Q: The target is the intracellular proteinase inhibitor BsuPI domain-containing protein from Paenibacillaceae.

Target sequence: MNLDYEAKVVFIPETGKRGERVTMKVDYENVDPSESDRSVLRISEYGIYDVMKKEGDRSFSWSYSIPWEAPLRTYEIEVYVLDAQGNKGPIQSVRYQVSG

Starting minibinder: MHEEVELMRVDMLEENLQDKRNAWRVLSAQLQRAQARPAAGEDTRELAEEIAFLQNMLSQKATLYGEAMAVYERKKREQQ

Structure prediction before any mutation:
């Protein structure tokens, strides 16, 4: 697996308020499609550990309704690929702010 | 979480379990802080509503934690 891969992440909508639905899209670059079998999303601070929906060879999405009890803060979101054997790629991190 | 968690490796299930426990502990601490606040005049109703909401959410987190524990323990046993 290429250790230099990158996760390009887009949030729709870009701003987050409690009770709103957000979609995260991840495109992995510099990884073979054969090694990006699945993508995992982890928000350990909130107990979220999910397998993302596959949209293409290296493209994944995840949608979530921001809980009403979520603290108003910036969350660290980890994403990484799994190959067909379940081997974990390098973790990529992004931040997402829940402001209202 | 159901069938995707069933396909995960034991080490990922352990991370999931730890994350669920931590989220439960954070919410429990939030509830304890709310319950310890002095009742002050007209804030009492809003505080009571916050406490009831947190108690409901804590129950949901406890359920998720118990489910994650059951899956982890089963997969751990199968691995051995």
């Amino acid at each position: 697996m290429n250790l230099d891969y990158e996760a390009k992440v887009v949030f729709i909508p870009e701003t987050g308020k409690r009770g709103e639905r957000v979609t995260m899209k991840v495109d992995y670059e510099n990884v073979d499609p054969s090694e990006s079998d699945r993508s995992v999303l982890r928000i350990s601070e909130y107990g979220i550990y999910d397998v993302m929906k596959k949209e293409g060879d290296r493209s994944f999405s995840w949608s979530y309704s921001i809980p009403w009890e979520a603290p108003l803060r910036t969350y660290e979101i980890e994403v990484y690929v799994l190959d067909a054997q379940g081997n974990k790629g390098p973790i990529q991190s992004v931040r997402y702010q829940v402001s209202g | 979480m159901h069938e995707e968690v069933e396909l995960m490796r034991v080490d990922m299930l352990e991370e999931n379990l730890q994350d669920k426990r931590n989220a439960w502990r954070v919410l429990s601490a939030q509830l304890q802080r709310a319950q310890a606040r002095p009742a002050a005049g007209e804030d009492t109703r809003e505080l009571a509503e916050e406490i009831a909401f947190l108690q409901n959410m804590l129950s949901q987190k406890a359920t998720l934690y118990g489910e994650a524990m059951a899956v982890y323990e089963r997969k751990k046993r199968e691995q051995q």

A: Every structure and binding outcome here is predicted by computation, and none is measured.

Q: What does D19A do in the binder's first helix?

A: It makes the design far inferior by the score. D19 forms a salt bridge with target R42 and rests against target S44 and G47. With alanine, the binder cannot be placed reliably, which suggests that the charge pair helps anchor it. The starting sequence remains the template, the best design so far and the basis for the next swap.

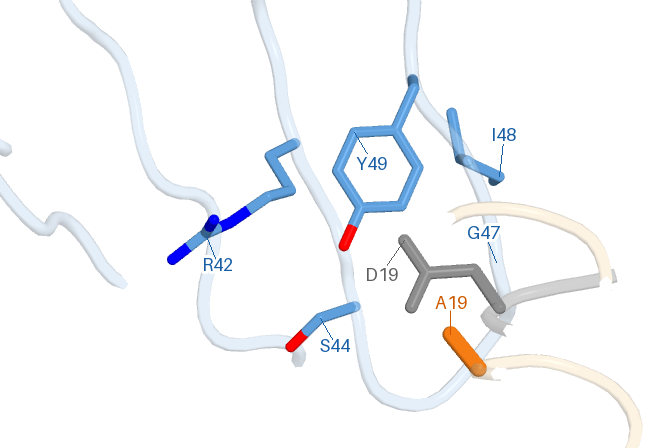
D19A beside target R42, S44 and G47, with the old side chain gray, the new one orange and target residues blue. Throughout, dashed lines are the polar contacts of just the one model drawn; a bond that most other predictions lack is treated as absent in the text.

Q: And M57H, in the second helix?

A: This design is inferior by the score, so M57 stays. Methionine lies against target E69, while the histidine version has no dependable binding position. A flexible, nonpolar chain may fit here more easily than a polar ring.

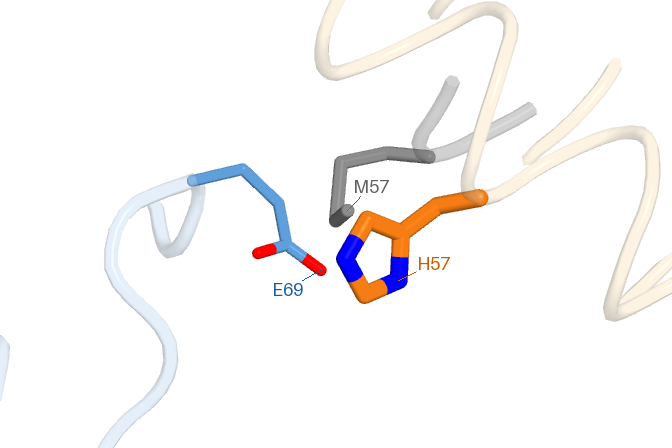
M57H near target E69, with the variant laid onto the earlier design's pose.

Q: How does E4N+M12E+Q30E fare?

A: Far superior by the score, it becomes the template. In the binder's opening loop, E4 only leans on target V51, whereas N4 hydrogen-bonds to target D50 and the backbone of V51. E12 keeps methionine's contacts with target Y49 and L82 and adds a salt bridge to target R38. Q30 grazes target E69, and E30 has no lasting partner.

The binder also shifts. Its E15 gains a hydrogen bond to target Y80, and its R9 leaves target G86 to pair with target D37, close to the like charge of R38. This comparison alone cannot divide the credit among the swaps.

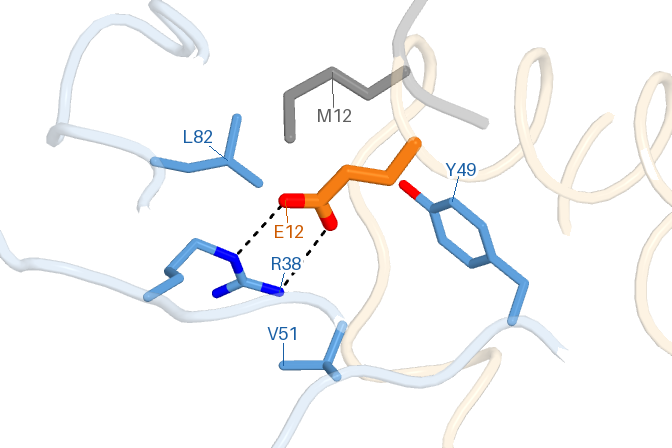
M12E among target R38, Y49, V51 and L82, with the old binder laid onto the new pose.

Q: What if E12M alone puts the methionine back?

A: The result is far inferior by the score, and the template keeps E12. The swap removes the charge that pairs with target R38, and no convincing complex emerges. In this background the glutamate seems important, perhaps because it offsets the repulsion between binder R9 and target R38.

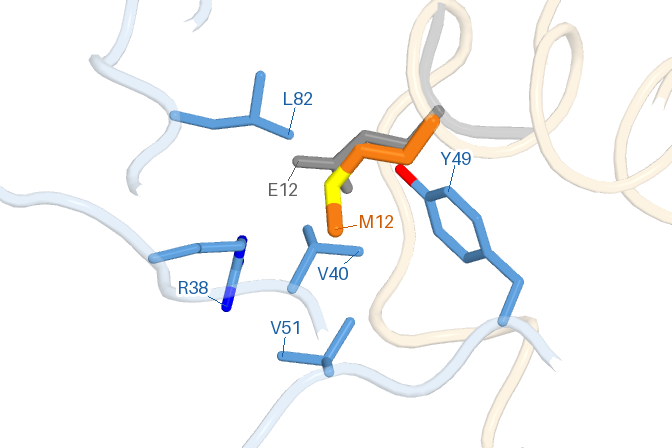
E12M with target R38, V40, Y49 and L82.

Q: What about E15V, a turn further along the first helix?

A: By the score, it is far inferior and is dropped. E15 makes salt bridges to target R42 and K88 and hydrogen bonds to target Y49 and Y80. Valine's side chain can supply none of these and is less suited to a helix, which may explain why the binder's placement becomes uncertain.

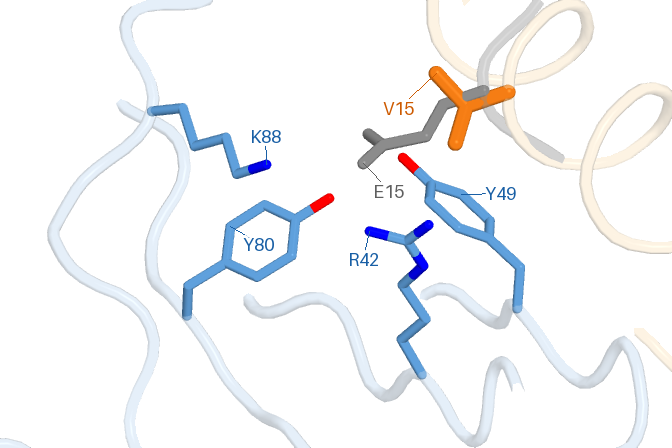
E15V facing target R42, Y49, Y80 and K88.

Q: How does N4M+E15Q+L27P compare with the template?

A: It is far inferior by the score, with no trustworthy pose, and is not kept. Methionine lacks the amide that N4 offers around target D50, glutamine lacks the charge that E15 presents to target R42 and K88, and proline may distort the helix where L27 meets target Y46. Any of these could be responsible.

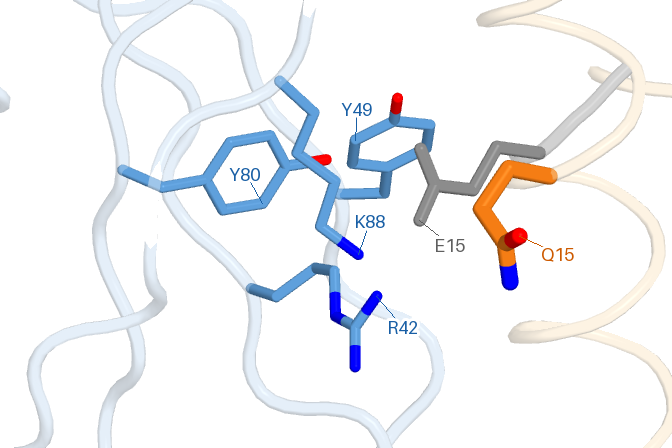
E15Q alongside target R42, Y49, Y80 and K88.

Q: What comes of R9T+E12M?

A: This pair is superior by the score and gives the new template. T9 only brushes target R38, giving up arginine's salt bridge to target D37 but also removing a positive charge from beside R38. M12 sits against target Y49 and L82, and binder L7 gains contact with target V51.

The design differs from the earlier E12M variant only by R9T, so that swap accounts for the difference between them. A reasonable inference is that once R9 is gone, position 12 no longer needs a compensating negative charge.

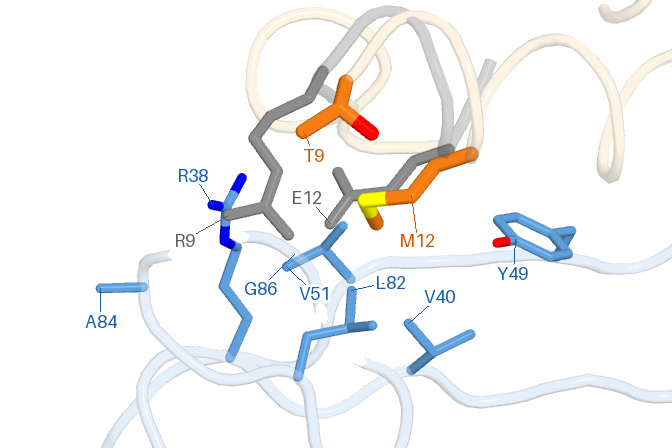
R9T+E12M near target R38, Y49, L82 and G86.

Q: And E3V+M8V+M12Y?

A: That design is far inferior by the score, and the template stands. E3 hydrogen-bonds to the backbone of target Y49, M8 lies across target Y49, D50 and V51, and M12 touches target Y49 and L82. None of their replacements holds a steady contact. The binder shifts, also losing the bonds from N4 to target D50. Valine may be too short or tyrosine too bulky, but their effects are not separated.

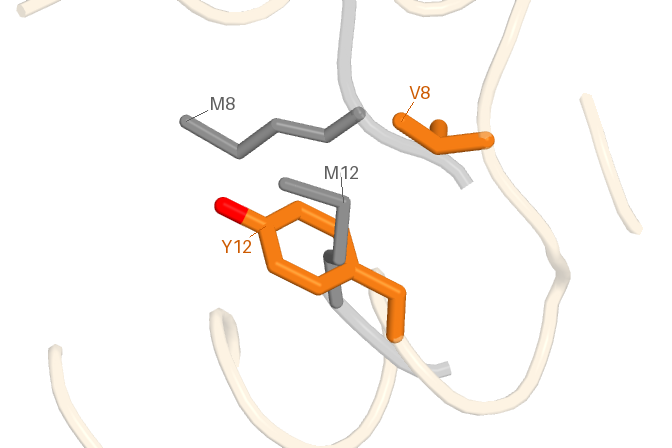
M8V+M12Y with the old binder laid onto the new pose and no target residue near enough to draw.

Q: What happens with N4T+M12Y?

A: It too is far inferior by the score and is set aside. The binder adopts a different pose, with T4 off target D50 and V51, and Y12 off target Y49 and L82. Both designs containing Y12 lose that contact, which casts suspicion on the rigid ring, although M12Y never appears alone.

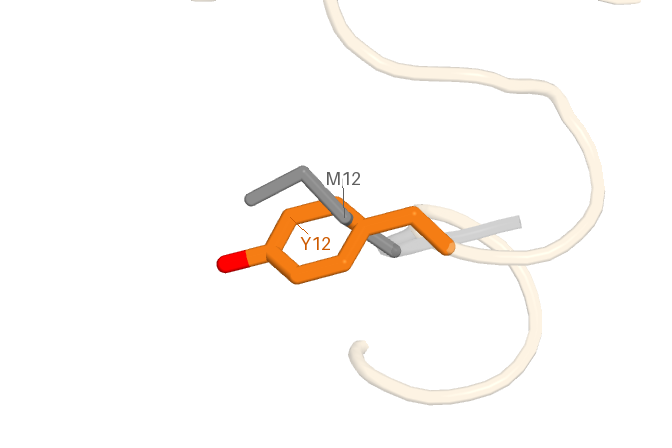
M12Y with the old binder overlaid on the new pose, where no target residue is close enough to show.

Q: Where does D19L+L27Y, both in the first helix, rank?

A: It ranks far inferior by the score, so D19 and L27 stay. L19 nestles against target R42, S44 and Y49 but cannot form aspartate's salt bridge with R42. Y27 only skims target Y46, which leucine rests on. Binder E3 and E49 also lose their bonds to the target. Together with D19A, this suggests that position 19 needs its charge, though L27Y may share the blame.

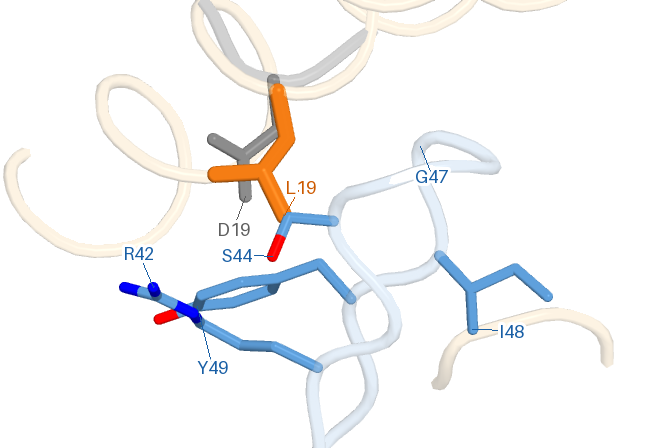
D19L against target R42, S44 and Y49.

Q: What does N56R do on the second helix?

A: The design is about level by the score, so N56 remains. Asparagine hardly reaches target E69, while arginine forms a salt bridge with it and touches target P67. The contacts do not explain why these additions bring no gain.

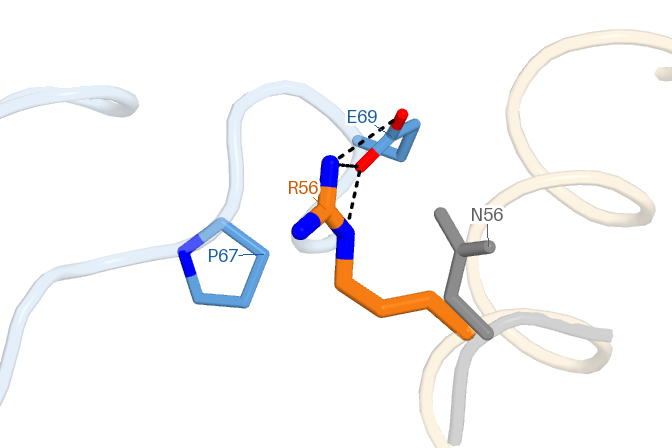
N56R next to target P67 and E69.

Q: Back in the opening loop, how does N4Y+L7V do?

A: It comes out far inferior by the score, and neither swap carries forward. Y4 still rests on target D50 and V51 but makes none of asparagine's hydrogen bonds. V7 keeps contact with V51 but loses L7's backbone bond to target R38, and binder E3 loses its bond to target Y49. The loop appears to need precise hydrogen bonding as well as packing.

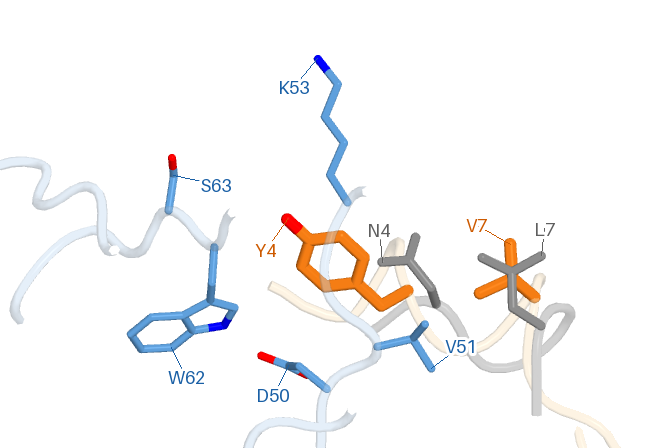
N4Y+L7V by target D50, V51 and W62.

Q: What is the outcome for K20M+L27V+E49R?

A: Inferior by the score, it leaves the template unchanged. M20 loses lysine's hydrogen bond to the backbone of target G47, and the shorter V27 scarcely reaches target Y46. On the second helix, binder E49 pairs with target R18, whereas R49 puts a like charge there, though it also hydrogen-bonds to the backbone of target W68. Binder E46 takes over the salt bridge, while N4 and L7 lose some contacts. No single swap can be blamed.

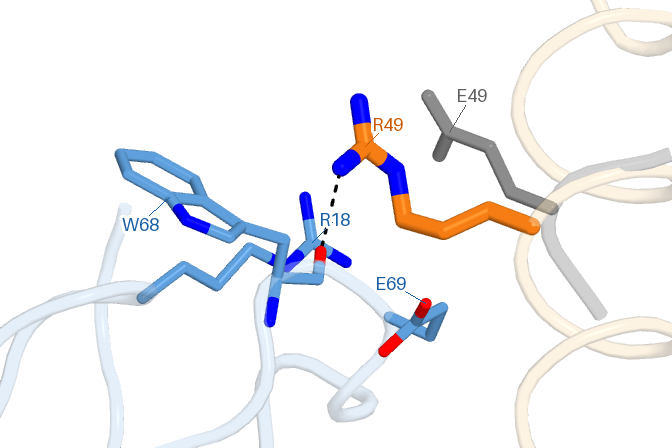
E49R near target R18, W68 and E69.

Q: How about N16W+A23K+L27W along the first helix?

A: The score marks it far inferior, and it is dropped. In the template, N16 lies against target Y49, while A23 and L27 meet target Y46. All three replacements are larger, and the binder finds no reliable seat. They may crowd a face of the helix that sits close to the target.

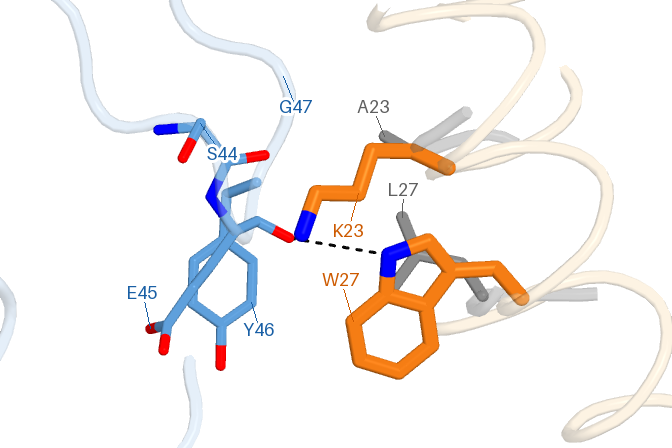
A23K+L27W beside target S44, E45, Y46 and G47.

Q: And K61I, on the second helix?

A: This design is superior by the score and becomes the template. K61 hydrogen-bonds to the backbone of target Y46 and touches both Y46 and G47. I61 keeps only the packing against Y46, and binder F53 gains contact with target P67. A nonpolar neighbor probably suits the tyrosine better than a charged one, enough to outweigh the lost bond.

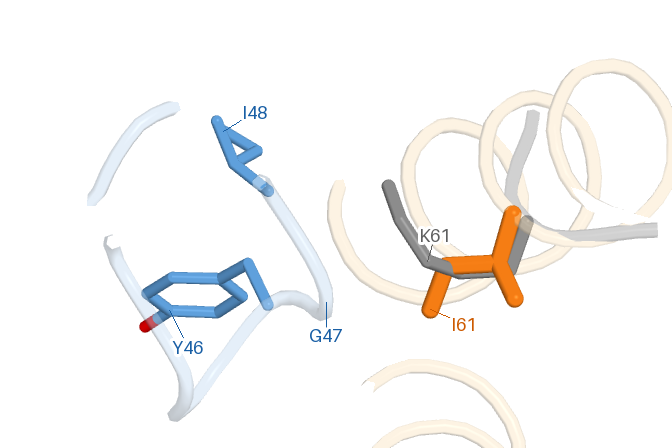
K61I with target Y46, G47 and I48.

Q: What does M8R+K20R+E49N give?

A: It gives a design far inferior by the score, which is not kept. R8 trades methionine's packing across target Y49, D50 and V51 for a hydrogen bond to the Y49 backbone, and binder M1 and E3 lose contacts nearby. N49 gives up the salt bridge to target R18. R20 preserves lysine's contacts with target G47, so the other two swaps seem the likelier causes.

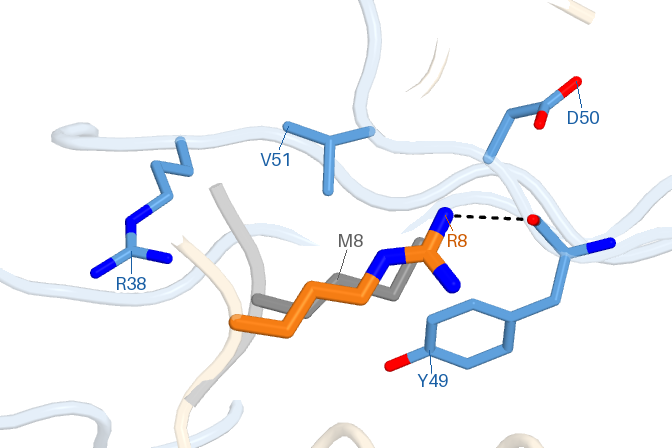
M8R among target R38, Y49, D50 and V51.

Q: How does K20L+A52E turn out?

A: By the score it is inferior, and the template holds. L20 still touches target G47 but loses the hydrogen bond to its backbone. On the second helix, A52 sits against target E69, and E52 brings a like charge to that spot. Binder N4 and N56 gain hydrogen bonds, while M1 and E3 lose contacts. The missing bond to G47, the repulsion or both could explain the result.

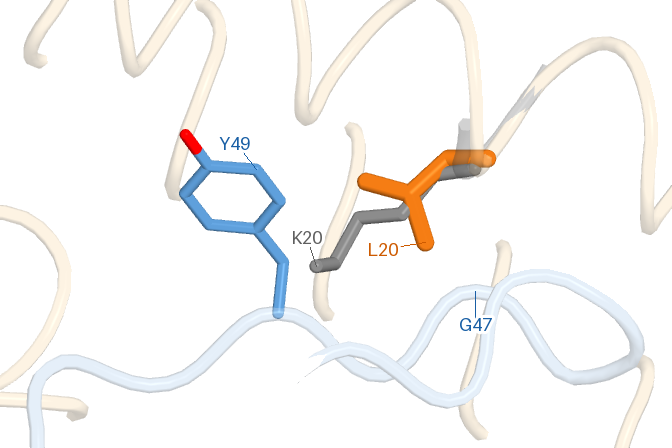
K20L next to target G47 and Y49.

Q: Which design is best overall?

A: It is the template carrying E4N+R9T+Q30E+K61I, which is far superior to the start by the score and has a confidently predicted interface.

Final sequence: MHENVELMTVDMLEENLQDKRNAWRVLSAELQRAQARPAAGEDTRELAEEIAFLQNMLSQIATLYGEAMAVYERKKREQQ

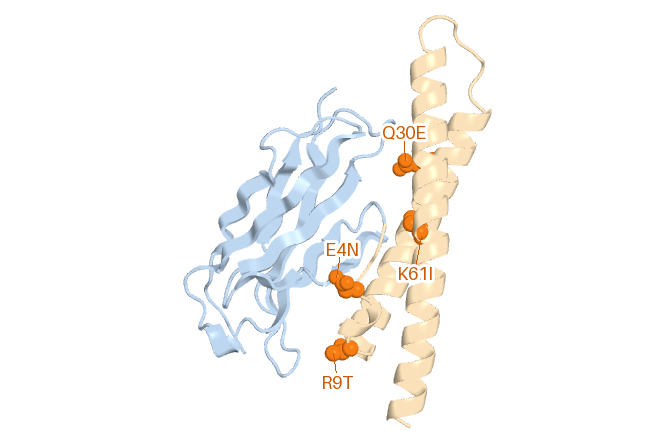
The whole final complex, with the target pale blue, the binder pale orange and the side chains that differ from the start as orange spheres.

Q: What does this target want from a binder?

A: The predictions favor acidic side chains at binder positions 15 and 19, facing target K88 and R42. In the opening loop, they favor a hydrogen-bonding asparagine at 4 by target D50 and V51, with E3 bonding to the backbone of target Y49. Nonpolar L7, M8 and M12 cover target V51, Y49 and L82, and M12 does well with a neutral threonine at 9 rather than arginine.

Around target Y46, the preferred surface is nonpolar, made of binder A23, L27, F53, M57 and I61. Binder K20 reaches the backbone of target G47, and E49 pairs with target R18, though the evidence for both comes from combined swaps.

The predictions disfavor removing the charge at 15 or 19, or putting histidine at 57. Less certainly, they argue against bulky replacements at 12, 16, 23 and 27, and against like charges beside target R38, R18 or E69.